# Side-chain recognition between an antibody Fv and a bacterial S4 domain

The surface covered by this antibody Fv belonged to a bacterial RNA-binding S4 domain-containing protein. It comprised a patch of aromatic and aliphatic side chains, a helical stretch rich in small and polar residues, and a loop bearing lysine and arginine.

Target sequence: MPESGKSFNFEKTVPMRTFTLSGYPYIQLNQLMKLLGLAETGGEANLEITSGHVKVNGQVELQKRKKLFPGDRVDFNSETIIIAGE

Starting binder: VH: EVQLVQSGAEVKKPGESLKISCKGSGYTSTDYQYGWVRQMPGKGLEWMGEIYLYGSYTEYSPSFQGQVTISADKSITTAYLQWSSLKASDTAMYYCARLEGSDDDTFESWGQGTLVTVSS VL: DIVMTQTPLSSPVTLGQPASISCRSSQSLRGFFGKTFLSWLQQRPGQPPRLLIYEASKRFSGVPDRFSGSGAGTDFTLKISRVEAEDVGVYYCMQDLEDPFTFGGGTKVEIK

This is the structural model for those sequences.
């Protein structure tokens, strides 16, 4: 039961987080993943990205140092991260 | 203990193709990246690009995009650098380097180099 | 591209005396979590490059303690406290913050 769907549309209730750049113009995708604990090391982040497991703005992103600007969306596993300027 | 062994020196003519190799050994076949660096005679180092062995992802410096092909064969832990049509300006020493560990993108291990000479 | 500028181009040094090499980047090499993406490489005559210093100031395994790195942001220094004969070669700074990775032009250390 905990692993199966419930009364909500389960596929559409992906947890969303906002990451604020706090004055920086961008953050690199692999740095974001390490900073947010989505990967423990830079090598793990790079592997997940280059293996096609990360999406940016709805598309698979293979560039581990992809620059993420305000408004960009990152999807990995069951998490969605929205990049914000402030 | 990690060793990168590159293929031997090459003497070629303009217009010929070439594929040089970098074989790694002495590691556990975990997630390693191979980088290629060019050094023209009497000049400094230039980053060419890298390949992530298990992800088949290749990243090129803009200066080398479309000029070379970086590839790998993970079954024999080997990275390749190849040209479809060599130019005299491709005369250089070519190094492979491996990026590993939690300090990704540091060039901790280097191959011995492959001298490529292109002349008529 | 991040431009890396090294000075001097050549550093003739008396055996046993110090050497100092400067590297300046066209933009900060400090990453989001405080890591500095600056390395120093040594290339002895006829040999491949080898890593000396990473993260601006951390000595790589097996590198003698006469080599030290310092600096932050855009201004970095490699020092050799007492130059030995085996230290002859060309030294490069390198940034790996942004693609493409870029190197300084190199500084030749030689015994005068």
């Amino acid at each position: 039961m905990p692993e199966s769907g419930k009364s909500f549309n389960f596929e559409k209730t992906v947890p969303m987080r906002t990451f604020t750049l706090s004055g920086y113009p961008y953050i690199q995708l692999n740095q974001l993943m390490k900073l947010l604990g989505l990967a423990e090391t830079g090598g793990e982040a790079n592997l997940e990205i280059t293996s096609g497991h990360v999406k940016v703005n709805g598309q698979v992103e293979l560039q581990k140092r992809k620059k993420l600007f305000p408004g960009d969306r990152v999807d990995f596993n069951s998490e969605t991260i929205i990049i914000a300027g402030e | 203990e990690v060793q990168l062994v590159q293929s031997g020196a090459e003497v070629k003519k303009p217009g010929e193709s070439l594929k040089i190799s970098c074989k790694g050994s002495g590691y556990t076949s975990t997630d390693y990246q191979y980088g290629w660096v060019r050094q023209m005679p009497g000049k400094g180092l230039e980053w060419m690009g890298e390949i992530y062995l298990y992800g088949s992802y290749t990243e090129y410096s803009p200066s080398f995009q479309g000029q070379v092909t970086i590839s790998a064969d993970k079954s024999i832990t080997t990275a390749y650098l190849q040209w479809s049509s060599l130019k005299a300006s491709d005369t250089a020493m070519y190094y492979c380097a491996r990026l590993e560990g939690s300090d990704d993108d540091t060039f901790e291990s280097w191959g011995q180099g492959t001298l490529v000479t292109v002349s008529s | 591209d991040i431009v890396m500028t090294q000075t001097p181009l050549s550093s003739p040094v008396t055996l046993g005396q110090p050497a100092s090499i400067s590297c300046r980047s066209s933009q900060s090499l400090r990453g989001f979590f405080g890591k500095t993406f600056l390395s120093w490489l040594q290339q002895r005559p006829g040999q491949p490059p080898r890593l000396l210093i990473y993260e601006a100031s951390k000595r790589f395994s097996g590198v003698p303690d006469r080599f030290s790195g310092s600096g932050a942001g855009t201004d970095f220094t490699l020092k050799i406290s007492r130059v030995e004969a085996e230290d002859v070669g060309v030294y490069y700074c390198m940034q790996d913050l942004e693609d493409p990775f870029t190197f300084g032009g190199g500084t030749k250390v030689e015994i005068k």

Nothing was measured in a laboratory: every structure and every effect came from computational prediction. Binder residues are labelled VH or VL, unlabelled residues belong to the target, and numbering runs sequentially along each chain instead of following an antibody scheme.

In the starting model, VL Phe32 lay against Phe19, Leu21, Tyr24, Ile27 and Leu35, while acidic residues of both chains paired with Lys64, Arg65 and Lys67. Each variant was built on the running best, initially this design.

## VL F37Y

VL Phe37, in CDR-L1, only grazed Gln31. With tyrosine in its place, predicted binding was a tie, and the starting design stayed. The added hydroxyl formed a hydrogen bond to Gln31, which may have done little more than replace bonds to water.

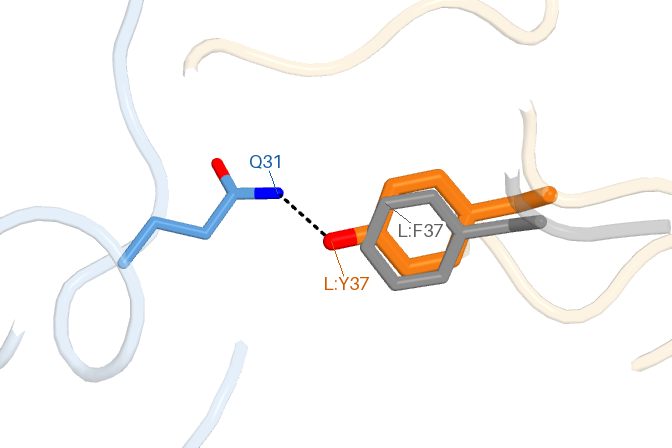
VL F37Y beside Gln31, with the old side chain in gray, the new one in orange and target residues in blue. In every panel, a dashed line is a polar contact in that particular model; the text goes by what most predictions agree on, which may be fewer bonds.

## VH S102G

This change removed the side chain of VH Ser102, a CDR-H3 residue in faint contact with Thr41. Computed binding was essentially unaltered, and serine was retained. Glycine made main-chain hydrogen bonds with Gly42 and Gly43, but its greater flexibility may have offset their value.

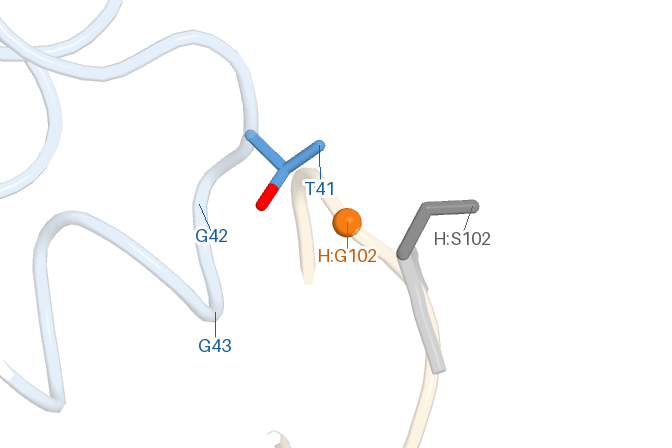
VH S102G with Thr41, Gly42 and Gly43.

## VH D104S

VH Asp104, also in CDR-H3, brushed Gly43 and Asn46. In the serine variant, predicted recognition was poorer than in the running best, so aspartate stayed. The variant could not be placed reliably on the target, and the sparse original contacts did not explain the loss.

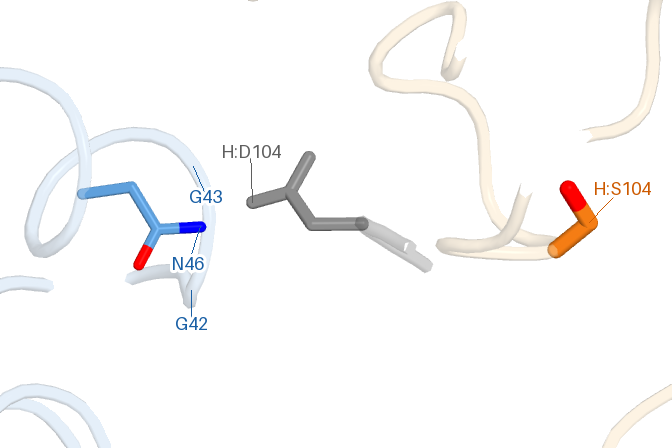
VH D104S laid onto the earlier design's pose, with Gly42, Gly43 and Asn46.

## VH G55N

VH Gly55, in CDR-H2, scarcely reached the helical residue Thr50. Asparagine here was predicted to benefit binding, and the variant became the running best.

The new residue hydrogen-bonded to the backbone and side chain of Thr50 and to Ser51. A neutral amide can both donate and accept hydrogen bonds, which probably suited this polar stretch of helix. Elsewhere, Lys64 exchanged a hydrogen bond with VH Gln33 for a salt bridge with VH Glu59.

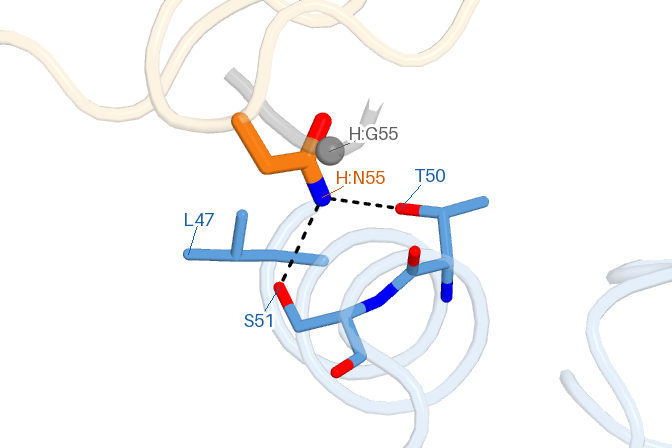
VH G55N with Leu47, Thr50 and Ser51.

## VH Y52D

VH Tyr52, in CDR-H2, rested against Asn46. With aspartate there, the modelled interface became neither stronger nor weaker, and tyrosine was kept. Aspartate hydrogen-bonded to Thr50, while Lys64 returned from VH Glu59 to VH Gln33. The polar contact apparently made up for the lost packing.

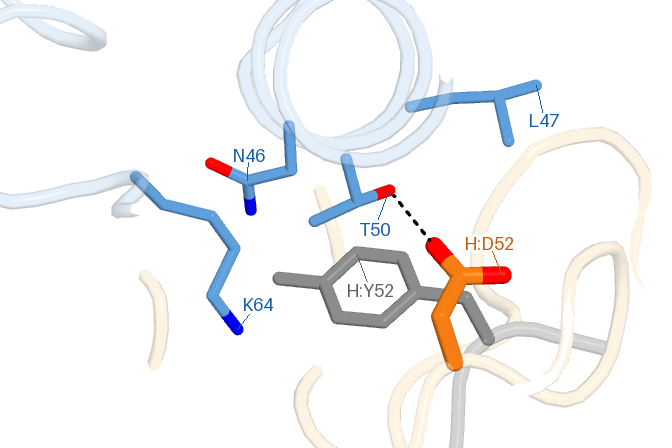
VH Y52D with Asn46, Leu47, Thr50 and Lys64.

## VH N55D

VH Asn55 made hydrogen bonds with Thr50 and Ser51. When aspartate was put in its place, predicted affinity fell sharply, and asparagine remained. No dependable binding geometry emerged. Aspartate has nearly the same shape, but its charged side chain cannot donate a hydrogen bond to a backbone carbonyl, which plausibly accounted for the difference.

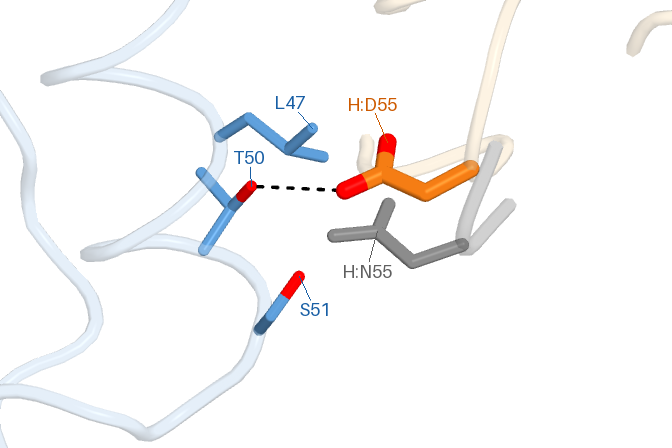
VH N55D with Leu47, Thr50 and Ser51.

## VH E100Q

VH Glu100, in CDR-H3, had no persistent contact with the target. Its neutral counterpart, glutamine, tied with the running best in predicted binding and was not adopted. It found no lasting partner either, although VL Arg30 gained a hydrogen bond to Tyr24. The charge at this position seemed to matter little.

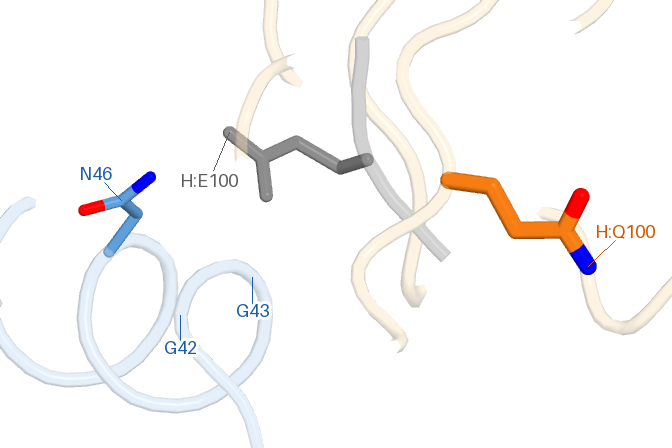
VH E100Q with Gly42, Gly43 and Asn46.

## VL F33D

VL Phe33, in CDR-L1, leaned on Leu35. Tighter binding was computed for the aspartate variant, which became the running best.

Aspartate formed a salt bridge with Lys34, and VL Glu98 recovered a hydrogen bond to Tyr26 seen in the starting model. Although next to the hydrophobic patch, this position was also within reach of a lysine, and that border probably suited an acidic group better than an aromatic ring.

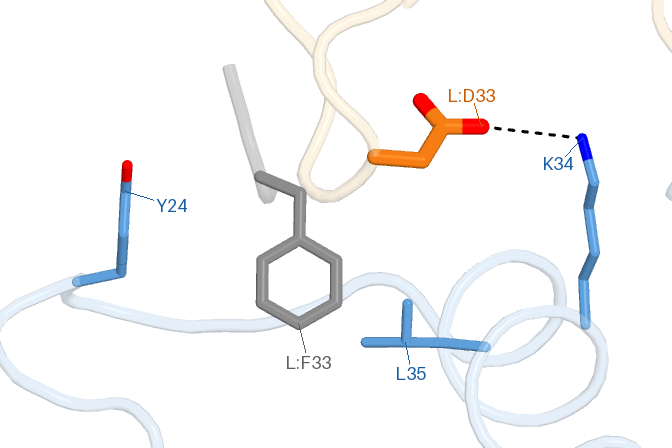
VL F33D with Tyr24, Lys34 and Leu35.

## VL E98L

VL Glu98, in CDR-L3, joined a hydrogen bond to Tyr26 with a salt bridge to Lys67. In the leucine variant, predicted recognition was far poorer, and glutamate was retained. The model gave no trustworthy arrangement of the complex. Leucine can supply neither polar interaction, the likely source of the loss.

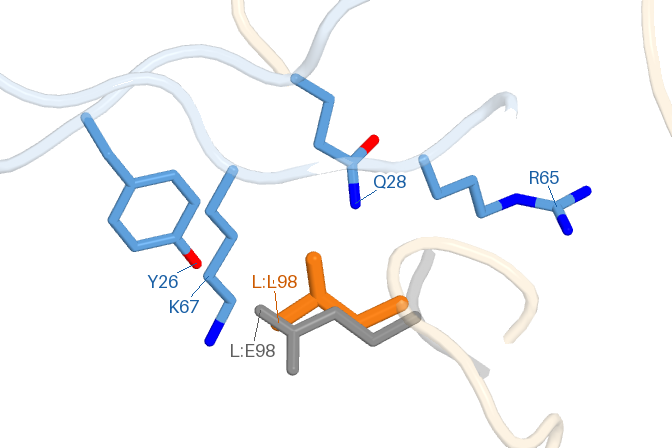
VL E98L laid onto the earlier design's pose, with Tyr26, Gln28, Arg65 and Lys67.

## VH Y57T

VH Tyr57, in CDR-H2, lay across Thr50 and Leu62 and hydrogen-bonded to the Leu62 backbone. Threonine was predicted to be detrimental to binding and was set aside.

It kept only the Thr50 contact, apparently being too short to span helix and loop. Hydrogen bonds from VH Asn55 to Ser51 and from the VL Phe32 backbone to Gln31 also disappeared.

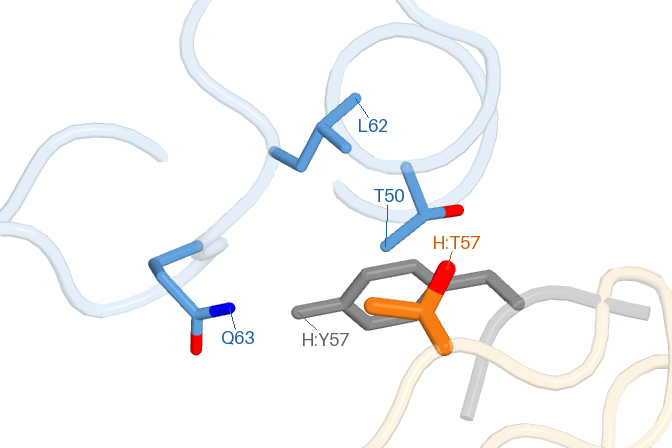
VH Y57T with Thr50, Leu62 and Gln63.

## VL D33E

VL Asp33 was paired with Lys34. When it was lengthened to glutamate, the modelled interface kept about the same strength, so aspartate stayed.

Glutamate lacked the salt bridge and merely skimmed Tyr24 and Leu35. Hydrogen bonds to Leu62, Gln31 and Tyr26 were lost, while VH Asp105 gained one to Asn46. The tie suggested that acidic or polar character mattered more here than a particular ion pair.

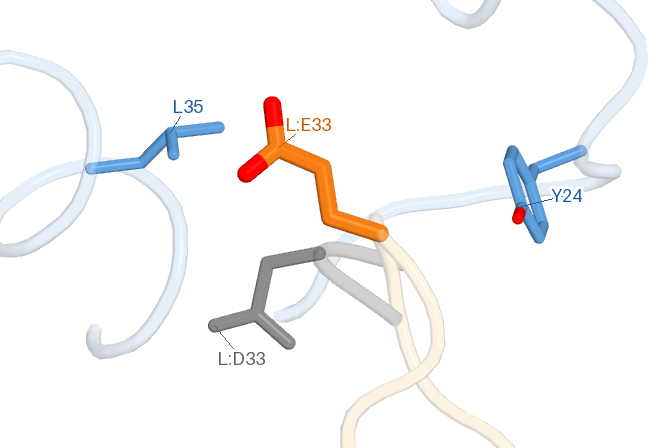
VL D33E with Tyr24 and Leu35, the old binder laid onto the new pose.

## VL D96G

VL Asp96, in CDR-L3, made only marginal contact with Arg65. When glycine replaced it, predicted affinity rose greatly, and the variant became the running best.

Glycine's own contact with Arg65 was just as marginal, and the new interactions appeared in CDR-H3. VH Asp103 settled against Gly42 and bonded through its backbone to Asn46, while the VH Asp104 backbone hydrogen-bonded to Arg65. Removing the side chain may have relieved crowding or charge repulsion, letting that acidic loop sit better on the target.

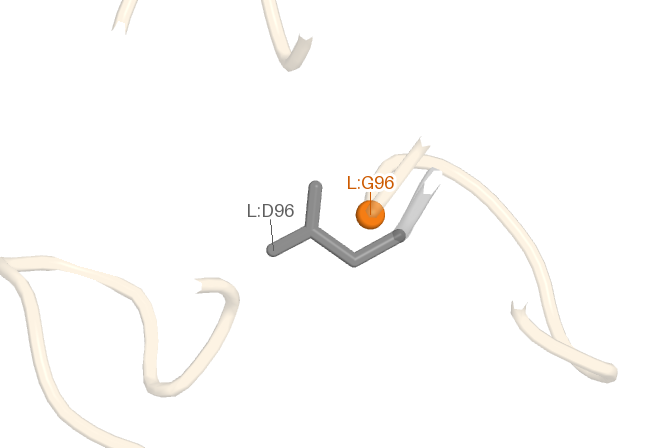
VL D96G, with no target residue close enough to be drawn.

## VL F101D

The ring of VL Phe101, in CDR-L3, lay against Arg65. In the aspartate variant, computed recognition was poorer than in the running best, and phenylalanine stayed.

The new aspartate formed a salt bridge with Arg65, VH Asp105 paired with Lys64 and Arg65, and VH Tyr52 left Leu47 to hydrogen-bond with Lys64. However, VH Asp103 and VH Asp104 lost their bonds to Asn46. The added ion pairs seemingly could not repay the loss of packing and hydrogen bonding.

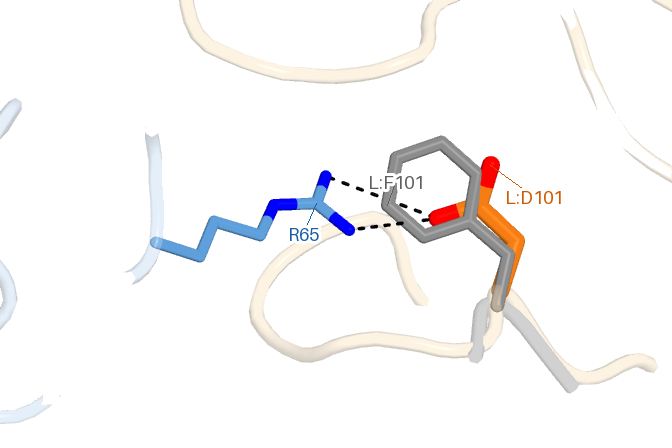
VL F101D with Arg65.

## VH D105Y

VH Asp105, in CDR-H3, touched Arg65 only lightly in the running best. Tyrosine was predicted to be strongly detrimental to binding and was not carried forward.

It found no stable contact, and VH Asp103 lost its hold on Gly42 and Asn46. VH Tyr52 shifted from Leu47 to Lys64, while Lys34 met VL Asp33 but also came near the like charge of VL Lys35. A bulky, uncharged ring probably disturbed the seating of CDR-H3.

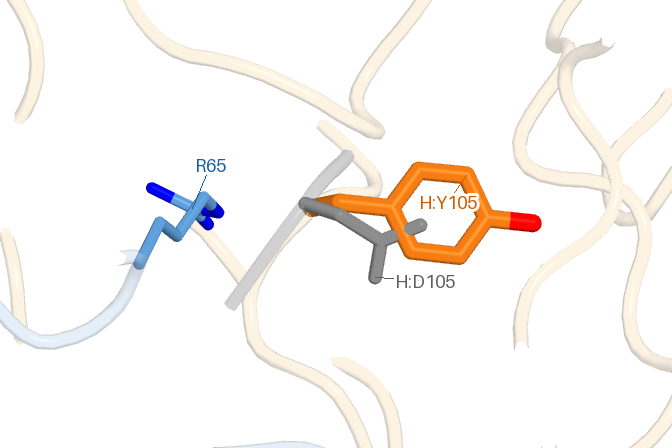
VH D105Y with Arg65.

## VH D104S with VH Asn55, VL Asp33 and VL Gly96 in place

VH Asp104 now hydrogen-bonded to Asn46 and, through its backbone, to Arg65. With serine there, the modelled interface became weaker, and aspartate was kept.

Serine preserved the backbone bond but lost the link to Asn46, while VH Asp103 gained a bond to the Gly42 backbone. Since serine had also fared worse before that link existed, aspartate's charge or its influence on loop shape may have counted as well.

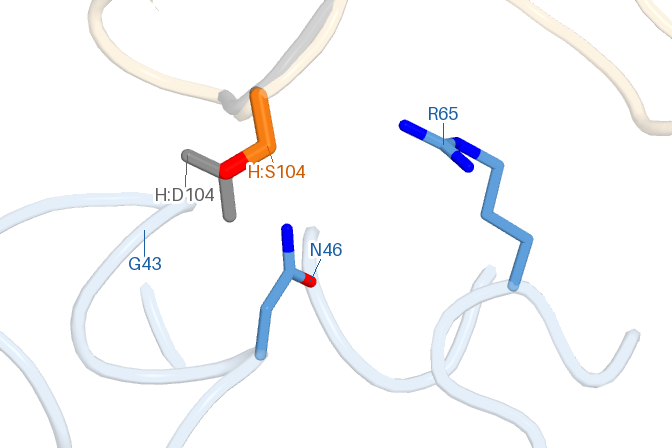
VH D104S with Gly43, Asn46 and Arg65.

## VH D105E

This change lengthened VH Asp105, at the fringe of Arg65, by a methylene group. Computed binding was practically unaltered, and the running best stood.

Glutamate stayed at that fringe. VH Ser102 engaged Thr41 and VH Tyr52 moved from Leu47 to Lys64, while Arg65 lost its bond to the VH Asp104 backbone and its packing with VL Asp99. Set beside the tyrosine result, this suggested that charge mattered more than exact length.

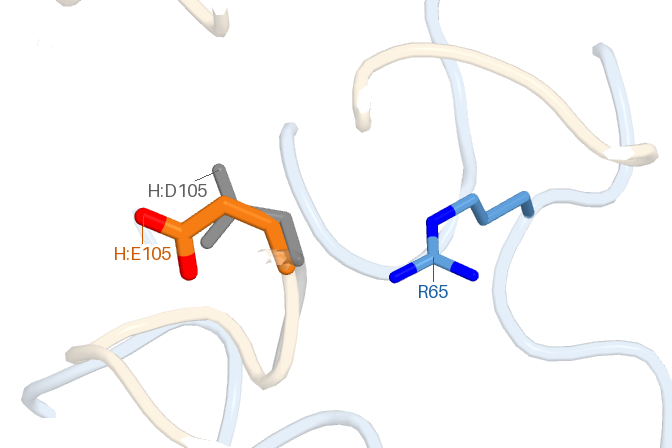
VH D105E with Arg65.

## VH Y52N

In the running best, VH Tyr52 rested on Leu47. Predicted recognition was about equal in the asparagine variant, which was not adopted. Asparagine barely reached Leu47 and Thr50, and the salt bridge between VH Glu59 and Lys64 was lost. As with aspartate earlier, the ring appeared dispensable.

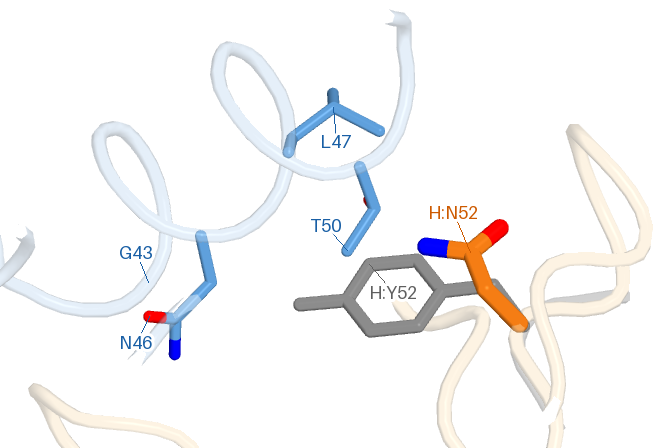
VH Y52N with Gly43, Asn46, Leu47 and Thr50.

## VL D99I

VL Asp99, in CDR-L3, lay against Arg65 and formed a salt bridge with it. Isoleucine was predicted to be neutral for binding, and aspartate remained. Only a glancing contact with Arg65 survived, and the VH Asp103 backbone lost its bond to Asn46. The contacts did not explain why these losses were tolerated.

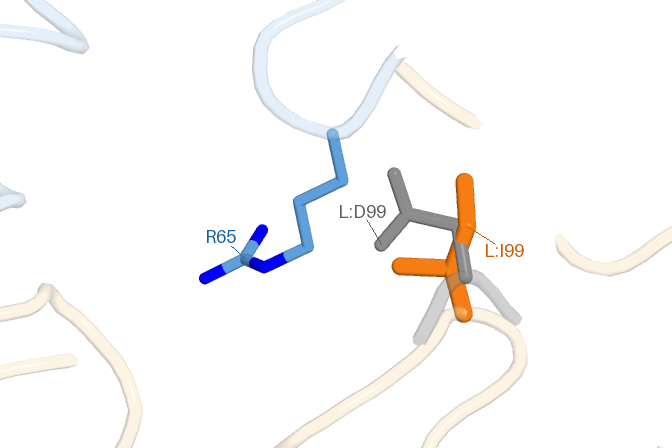
VL D99I with Arg65.

## The design carrying VH G55N + VL F33D + VL D96G

The best design overall combined these three changes. Its predicted binding was far better than that of the start, and its interface was modelled with confidence.

Final binder: VH: EVQLVQSGAEVKKPGESLKISCKGSGYTSTDYQYGWVRQMPGKGLEWMGEIYLYNSYTEYSPSFQGQVTISADKSITTAYLQWSSLKASDTAMYYCARLEGSDDDTFESWGQGTLVTVSS VL: DIVMTQTPLSSPVTLGQPASISCRSSQSLRGFDGKTFLSWLQQRPGQPPRLLIYEASKRFSGVPDRFSGSGAGTDFTLKISRVEAEDVGVYYCMQGLEDPFTFGGGTKVEIK

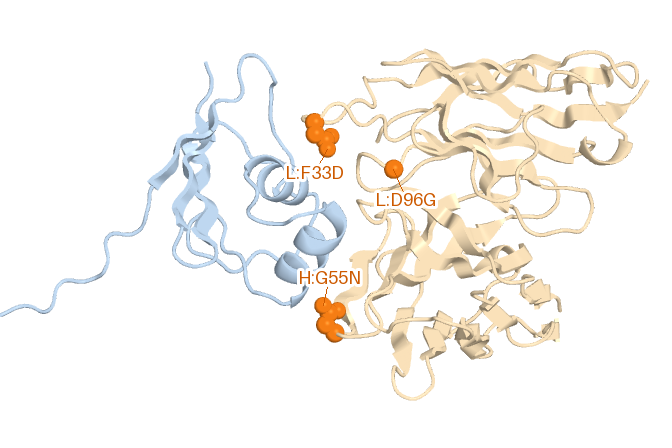
The whole final complex, with the target in pale blue, the binder in pale orange and the side chains that differ from the start as orange spheres.

## What the target asked of a binder

Along the polar helix, the predictions favored a neutral hydrogen-bonding amide at VH 55 for Thr50, and a tyrosine at VH 57 that reached on to Leu62. In CDR-H3 they favored aspartate at VH 104, near Asn46 and Arg65, and either acidic residue at VH 105. Glycine at VL 96 gave the largest predicted gain, probably by helping that loop settle.

Around the basic residues, the preferred side chains were glutamate at VL 98 for Tyr26 and Lys67, an acid at VL 33 near Lys34, and phenylalanine at VL 101 against Arg65. In the final model VL Phe32 covered the hydrophobic patch, VH Glu50 and VH Glu59 held Lys64, and VH Asp103 paired with Lys34, although no variant tested these residues. VH 52, VH 100, VH 102, VL 37 and VL 99 tolerated the changes tried.

The predictions weighed most heavily against aspartate at VH 55, leucine at VL 98 and tyrosine at VH 105, and also against shortening VH 57 or VH 104. Nor did they reward acidity everywhere near the basic loop: at VL 96 and VL 101, an uncharged residue was favored over aspartate.